Side-chain substitutions in a minibinder against a Pseudomonas suppressor of fused domain protein

The site addressed on this Pseudomonas suppressor of fused domain protein posed a mixed chemical problem. It combined phenylalanines, which favor burial, with many aspartates and glutamates, which are costly to remove from water unless a polar partner is supplied. The binder was a 68-residue miniprotein with three helices. All structures and outcomes described here were computed, and remain plausible but experimentally unverified predictions.

Target sequence: MTIINHVEKIFGGIERGWSFEYESHSYNIVECEGGRLEGVSTYCTLGLSRAVLQIGRGREISHEILISVEEDSVPGNVAALISQVVEQILAKHEPLKNDQVLRRSGVLFKGREFNSFWVKSPFFFGEDAEIYESDDVGGGVCIIVWLVPIFESEARYIELRGGEAFEDILTDLEVDFFSLDRRAVV

Starting binder sequence: NRTMAQFPKDVARAARVYFAQFREKSPEDQKRLIAAMRERFGSKLFQAILEIMRELARENGLDPALVN

Computed backbone of the complex, before any changes:
């Protein structure tokens, strides 16, 4: 099994892709459809996982990262947003951490007030989605990371109360984190 | 018990994914799946997903008591 096969199994068949490069690191961003989450389109990196990242004490991992949105309203700039995060990872040589908040200086999508990403394990996609172990990825293990668009108030809530508390809010509300027409939940 | 339409859409999506994985596993692997979910989801979200999976089990002729 390859990282490409893993991505397709979880997030769906690749419909199209684009090539990117940052400081001699080549990678692609692909649009996947028909994956495990019904009605959801996923944009995912392929090849970021060749870069080795240090997580301390001699331990090494790699990443692929993704953004998922409902398939009927995919903004045109999703790949560009992912590439900015890739450049941050590669420039800083720092892995992303679960429940980290990545604040941006402006809105993510035109006409909508999302301005940050909540970094998550993609375990909504199944128990086997997050970790891919193979010799074809840096460090022998790829931690797949989901970037969830969030609002300023939600970013502050996560920073103050933690990601588990924010996850529990999902159960109390009729909200869809894949909908870019959703309202802030806090 | 709620109908599927009464649950948040995200929760229902996740529950359908985990139910599909659950139903294809041996009894021992089913226990490991539930344990992994308990560690990865927030406790309130975990319980909501389990409730939906129990409804899916009933709808598919499976024993909902196994989803615990």
């Amino acid at each position: 099994m390859t990282i490409i096969n893993h991505v397709e199994k979880i997030f769906g068949g690749i419909e199209r892709g684009w090539s990117f490069e940052y400081e001699s690191h080549s990678y692609n961003i692909v649009e996947c459809e028909g994956g495990r989450l019904e009605g959801v389109s996923t944009y995912c990196t392929l090849g970021l996982s060749r870069a080795v990242l240090q997580i301390g004490r001699g331990r090494e991992i790699s990443h692929e990262i993704l953004i998922s949105v409902e398939e009927d309203s995919v903004p045109g700039n999703v790949a560009a947003l992912i590439s900015q995060v890739v450049e941050q990872i590669l420039a800083k040589h720092e892995p992303l951490k679960n429940d980290q908040v990545l604040r941006r200086s402006g809105v993510l999508f035109k006409g909508r007030e999302f301005n940050s990403f909540w970094v998550k394990s993609p375990f909504f996609f199944g128990e086997d989605a997050e970790i891919y172990e193979s010799d074809d990825v840096g460090g022998g293990v790829c931690i797949i990371v989901w970037l969830v668009p969030i609002f300023e108030s939600e970013a502050r809530y996560i920073e103050l109360r933690g990601g588990e508390a924010f996850e529990d809010i999902l159960t109390d509300l009729e909200v869809d984190f894949f909908s870019l027409d959703r309202r802030a939940v806090v | 018990n709620r109908t599927m339409a009464q649950f948040p859409k995200d929760v229902a999506r996740a529950a359908r994914v985990y139910f599909a994985q659950f139903r294809e596993k041996s009894p021992e692997d089913q226990k490991r799946l539930i344990a992994a979910m308990r560690e990865r989801f927030g406790s309130k979200l975990f319980q909501a997903i389990l409730e939906i999976m129990r409804e899916l089990a009933r709808e598919n002729g499976l024993d909902p008591a196994l989803v615990n």

Each design carried one substitution in the binder and was compared with the template, the best design up to that point. Substitutions were carried forward only where stated.

The predicted verdict on L45N, in the third helix, was greatly reduced binding. The leucine had rested against target F124, whereas the asparagine variant could not be placed reliably on the target. An amide is similar to leucine in size but needs hydrogen bonds, and was probably a poor cover for an aromatic surface.

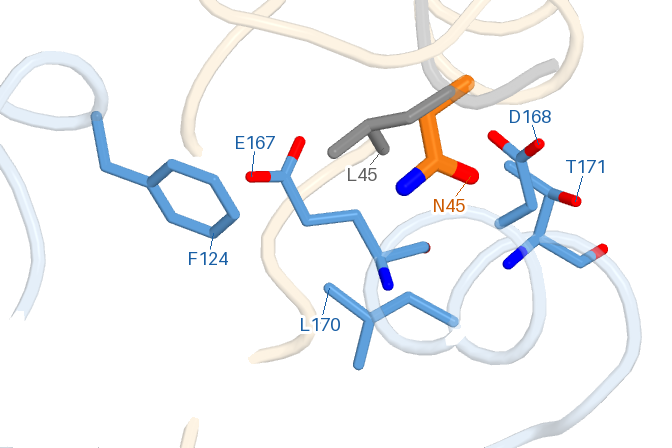
L45N laid onto the template's pose near target F124, E167, D168, L170 and T171, with the old side chain gray, the new one orange and target residues blue. These views use one predicted model apiece and draw its polar contacts as dashes; the text counts only contacts that most of the models share.

For R13V, in the first helix, the computed outcome was a far looser binder than the template. The arginine had lain along target L37 and V40, hydrogen-bonded to the backbone of E38 and formed a salt bridge with D176. With valine, the model found no dependable binding arrangement. A short, uncharged side chain presumably lacked both the reach and the polar groups needed here.

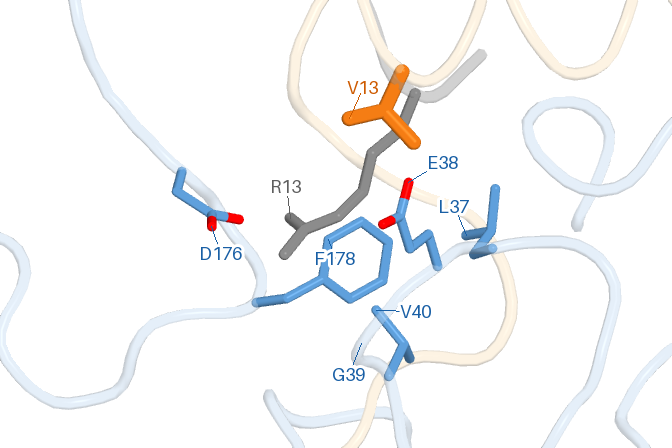
R13V laid onto the template's pose, with target L37, E38, G39, V40, D176 and F178.

The G42A variant was predicted to bind more tightly than the template. Glycine, in the loop before the third helix, had offered only a backbone hydrogen bond to target E167. Alanine kept that bond and added contact with target E164 and E167, suggesting that its methyl group filled a small space without displacing the backbone. This design became the template.

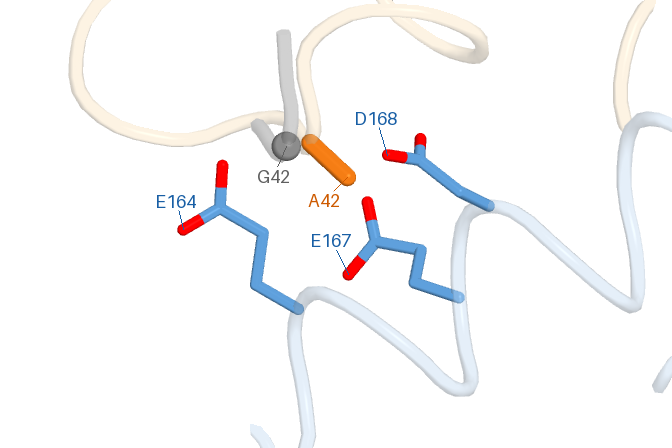
G42A with target E164, E167 and D168.

R13W received a computed verdict of sharply reduced binding. In the new template, this first-helix arginine also reached target F178 and formed a salt bridge with E70, in addition to its earlier contacts. Tryptophan, like valine, left the position of the binder uncertain. Since neither a small nor a large hydrophobic residue served, the likely requirement was a long, flexible side chain ending in a positive charge.

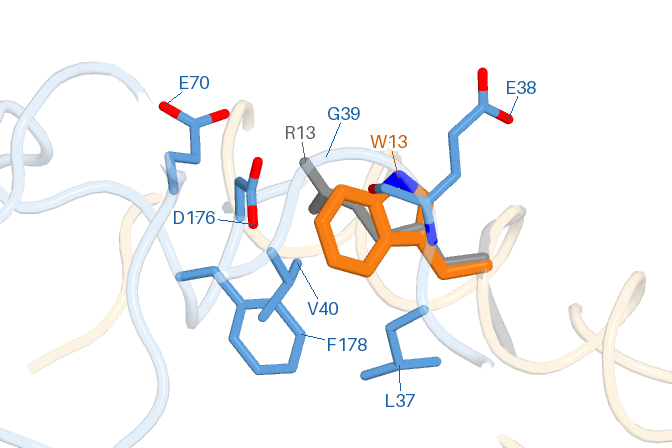
R13W laid onto the template's pose, with target L37, E38, G39, V40, E70, D176 and F178.

With A42L, the predicted outcome was a looser binder. Leucine still touched target E164 and E167, but the loop's backbone hydrogen bond to E167 disappeared. Nearby, binder K44 lost its contact and backbone hydrogen bond with target D168, and binder L45 lost contact with E167. The space that suited a methyl group was apparently too small for leucine, which may have pushed the loop away.

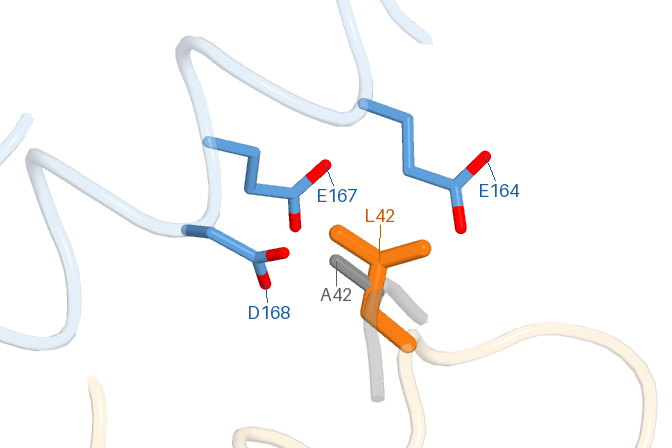
A42L with target E164, E167 and D168.

The L45F variant was expected to bind less tightly than the template. The third-helix leucine had contacted target F124 and E167; phenylalanine kept F124 but exchanged E167 for T171. Binder D10 gained contact with target F177, while the backbone hydrogen bond from binder K44 to target D168 was lost. Together with the larger penalty for asparagine, this suggested a position that needed a nonpolar side chain and accommodated leucine's shape better than a ring.

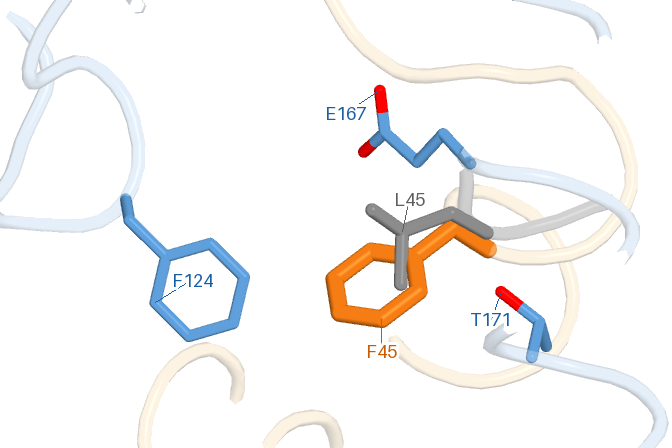
L45F with target F124, E167 and T171.

The modelled verdict on F41L, in the loop after the second helix, was reduced binding. Phenylalanine had spanned target F123 and F124, but leucine reached only F123. Binder L45 gained contact with F123 as binder R40 lost it. The salt bridge from binder R16 to target E38 and the hydrogen bond from binder Y18 to the target E127 backbone also disappeared. The broad ring probably covered the aromatic pair in a way that leucine could not.

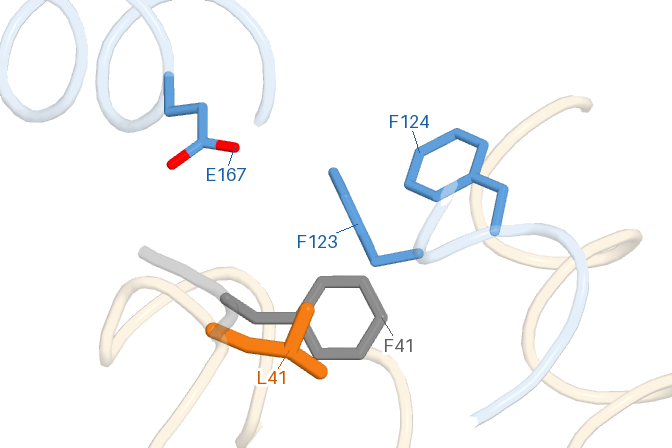
F41L with target F123, F124 and E167.

For L33F, in the second helix, the computed outcome was a tighter binder. Both side chains lay against target E127, so the changes in contacts occurred elsewhere: binder L45 gained target F123 and T171, while binder Y18 lost its hydrogen bond to the E127 backbone. The ring may have improved the seating of the helices, although the contacts at position 33 did not themselves explain the gain. This design, which retained G42A, became the template.

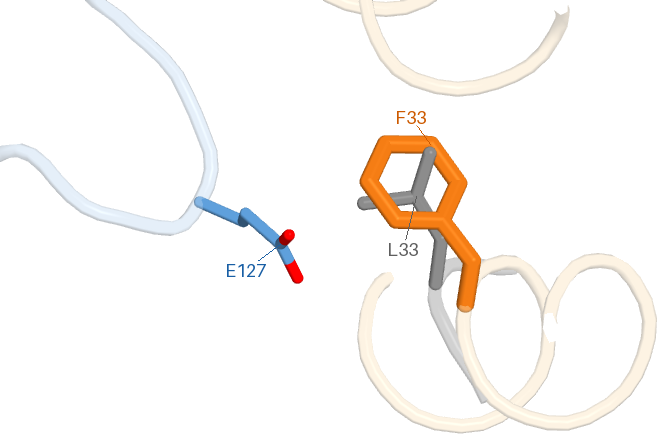
L33F with target E127.

The D10H variant was predicted to bind less tightly than the template. The first-helix aspartate had touched target F124, D176 and F178 and accepted a hydrogen bond from the F177 backbone, despite lying near the like charge of D176. Histidine kept those nonbonded contacts, added one with F177, and hydrogen-bonded to the V175 backbone instead. Binder R2 gained a salt bridge with target E174 and binder K44 gained contact with T171, but binder R13 lost L37. The original hydrogen bond may have been worth more than relief of the repulsion.

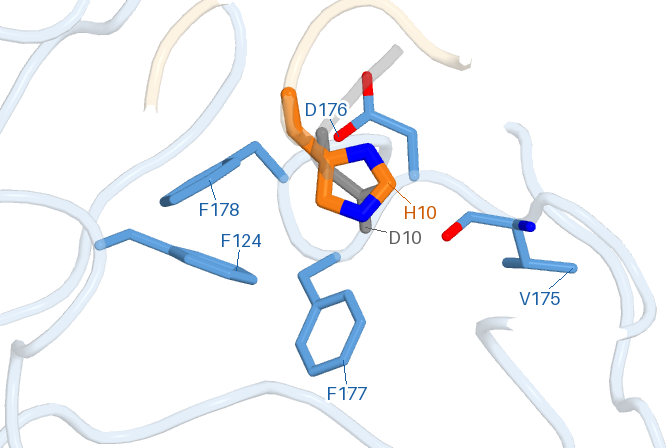
D10H with target F124, V175, D176, F177 and F178.

E39Q, in the second helix, drew a predicted verdict of reduced binding. Neither the glutamate nor the glutamine made a persistent contact with the target, and the only change was that binder L45 no longer touched target T171. Removing a negative charge might have been expected to help against an acidic site, and the contacts did not clearly explain the result.

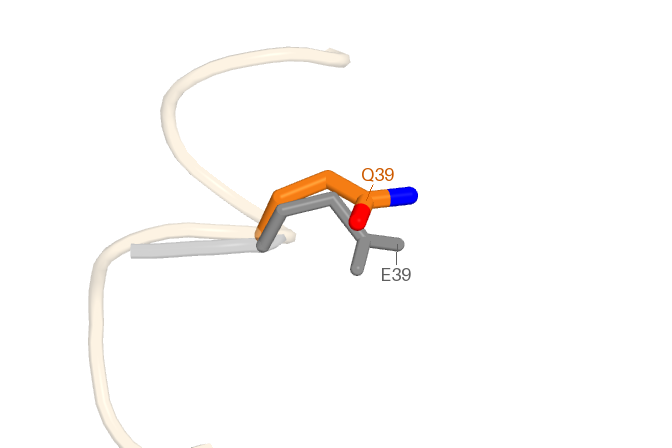
E39Q, with no target residue close enough to be drawn.

With K9H, the modelled outcome was a much looser binder. The first-helix lysine had formed a salt bridge with target E70 and lain against D176, whereas histidine only grazed V175 and D176. Binder R16 also lost its salt bridge with target E38, though binder K44 gained contact with T171. Histidine is shorter than lysine and mostly neutral at physiological pH, which probably made it a poor partner for these carboxylates.

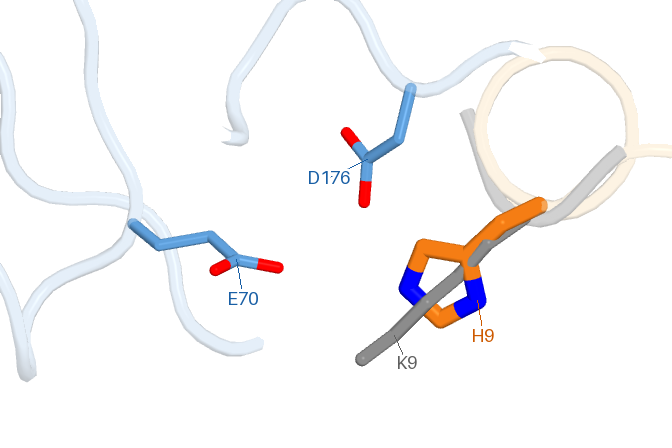
K9H with target E70 and D176.

The P8L variant was expected to bind far less tightly than the template. Proline, in the loop leading into the first helix, had contacted target T171, while leucine met E174 and V175 instead. The salt bridges from binder R13 to target D176 and from binder K25 to target E127 were both lost. These distant effects suggested that the rigid proline had helped to position the whole helix.

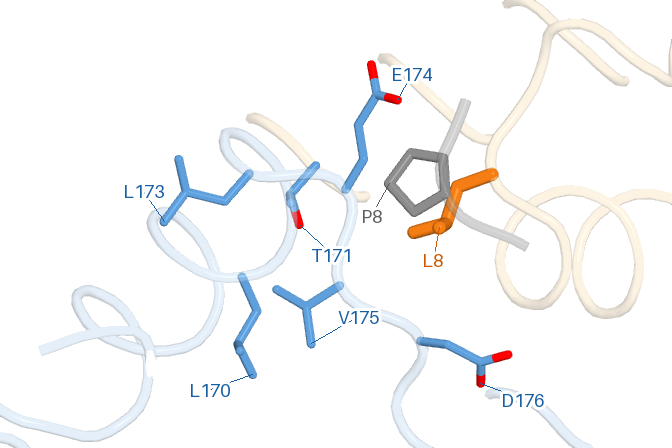
P8L with target L170, T171, L173, E174, V175 and D176.

The computed verdict on Y18I, in the first helix, was greatly reduced binding. Tyrosine had lain against target F123, G126 and E127 and hydrogen-bonded to the backbone of F123 and G126. Isoleucine merely brushed F123, and binder R13 lost target L37, V40 and its salt bridge with D176. New contacts from binder D10, K44 and I49 to target F177, T171 and F123, respectively, did not compensate. The position probably needed both the reach of the ring and its hydroxyl group, although this design did not separate the two.

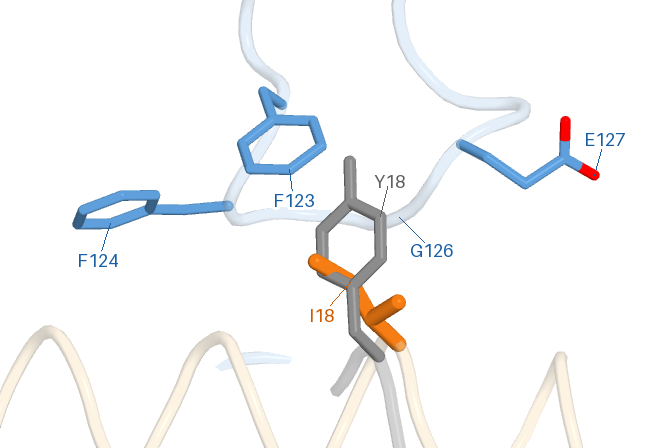
Y18I with target F123, F124, G126 and E127.

For F33Y, in the second helix, the predicted outcome was a far looser binder. Tyrosine contacted target E127 as phenylalanine had, and binder Y18 regained its hydrogen bond to the E127 backbone. However, binder Q21 lost contact with target G126, and binder K25 lost its salt bridge with E127. The added hydroxyl may have crowded the polar network around this glutamate.

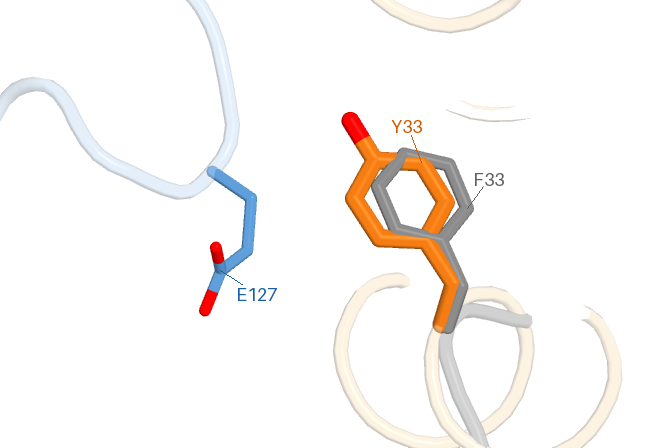
F33Y with target E127.

The F33V variant was predicted to bind much less tightly than the template. Valine scarcely reached target E127, on which the second-helix phenylalanine had rested. Binder Q21 lost target G126 and binder F41 lost both F123 and F124, although binder K44 gained T171 and binder F46 gained F123. Across leucine, phenylalanine, tyrosine and valine, position 33 appeared to favor a large, entirely nonpolar side chain, perhaps as a support for neighboring interface residues.

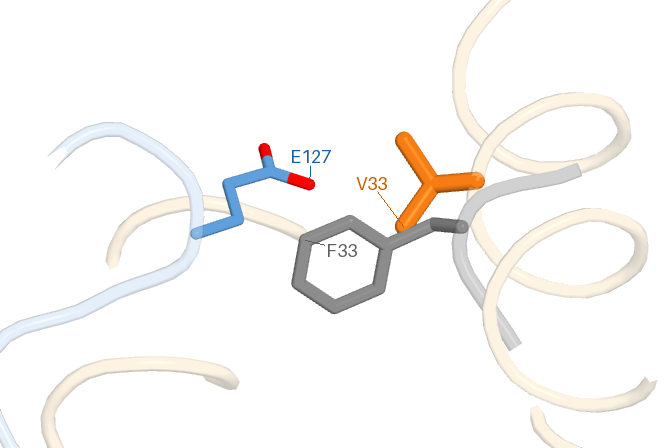
F33V with target E127.

The best design overall was L33F+G42A, which was predicted to bind more tightly than the starting binder and had a confidently modelled interface.

Final binder sequence: NRTMAQFPKDVARAARVYFAQFREKSPEDQKRFIAAMRERFASKLFQAILEIMRELARENGLDPALVN

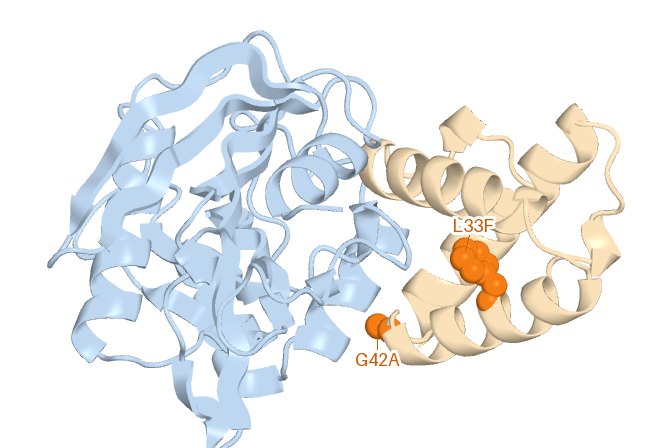
The whole final complex, with the target pale blue, the binder pale orange and the side chains changed by L33F+G42A as orange spheres.

Taken together, the predictions favored a binder that covered target F123 and F124 with nonpolar surface and met the surrounding acids with long cationic side chains or backbone hydrogen bonds. On the binder, this meant phenylalanine at 41, leucine at 45 and tyrosine at 18 around the aromatic pair, with K9 and R13 directed toward target E70 and D176. Binder position 42 favored alanine, small enough to preserve backbone bonding to target E167 and D168, and position 33 favored phenylalanine beside target E127. Binder P8, D10 and E39 were each preferred to the single alternative tried. The predictions disfavored removing the positive charges at 9 and 13, placing polar groups at 33 or 45, adding bulk at 42 or 45, and shortening the aromatic side chains at 18, 33 or 41.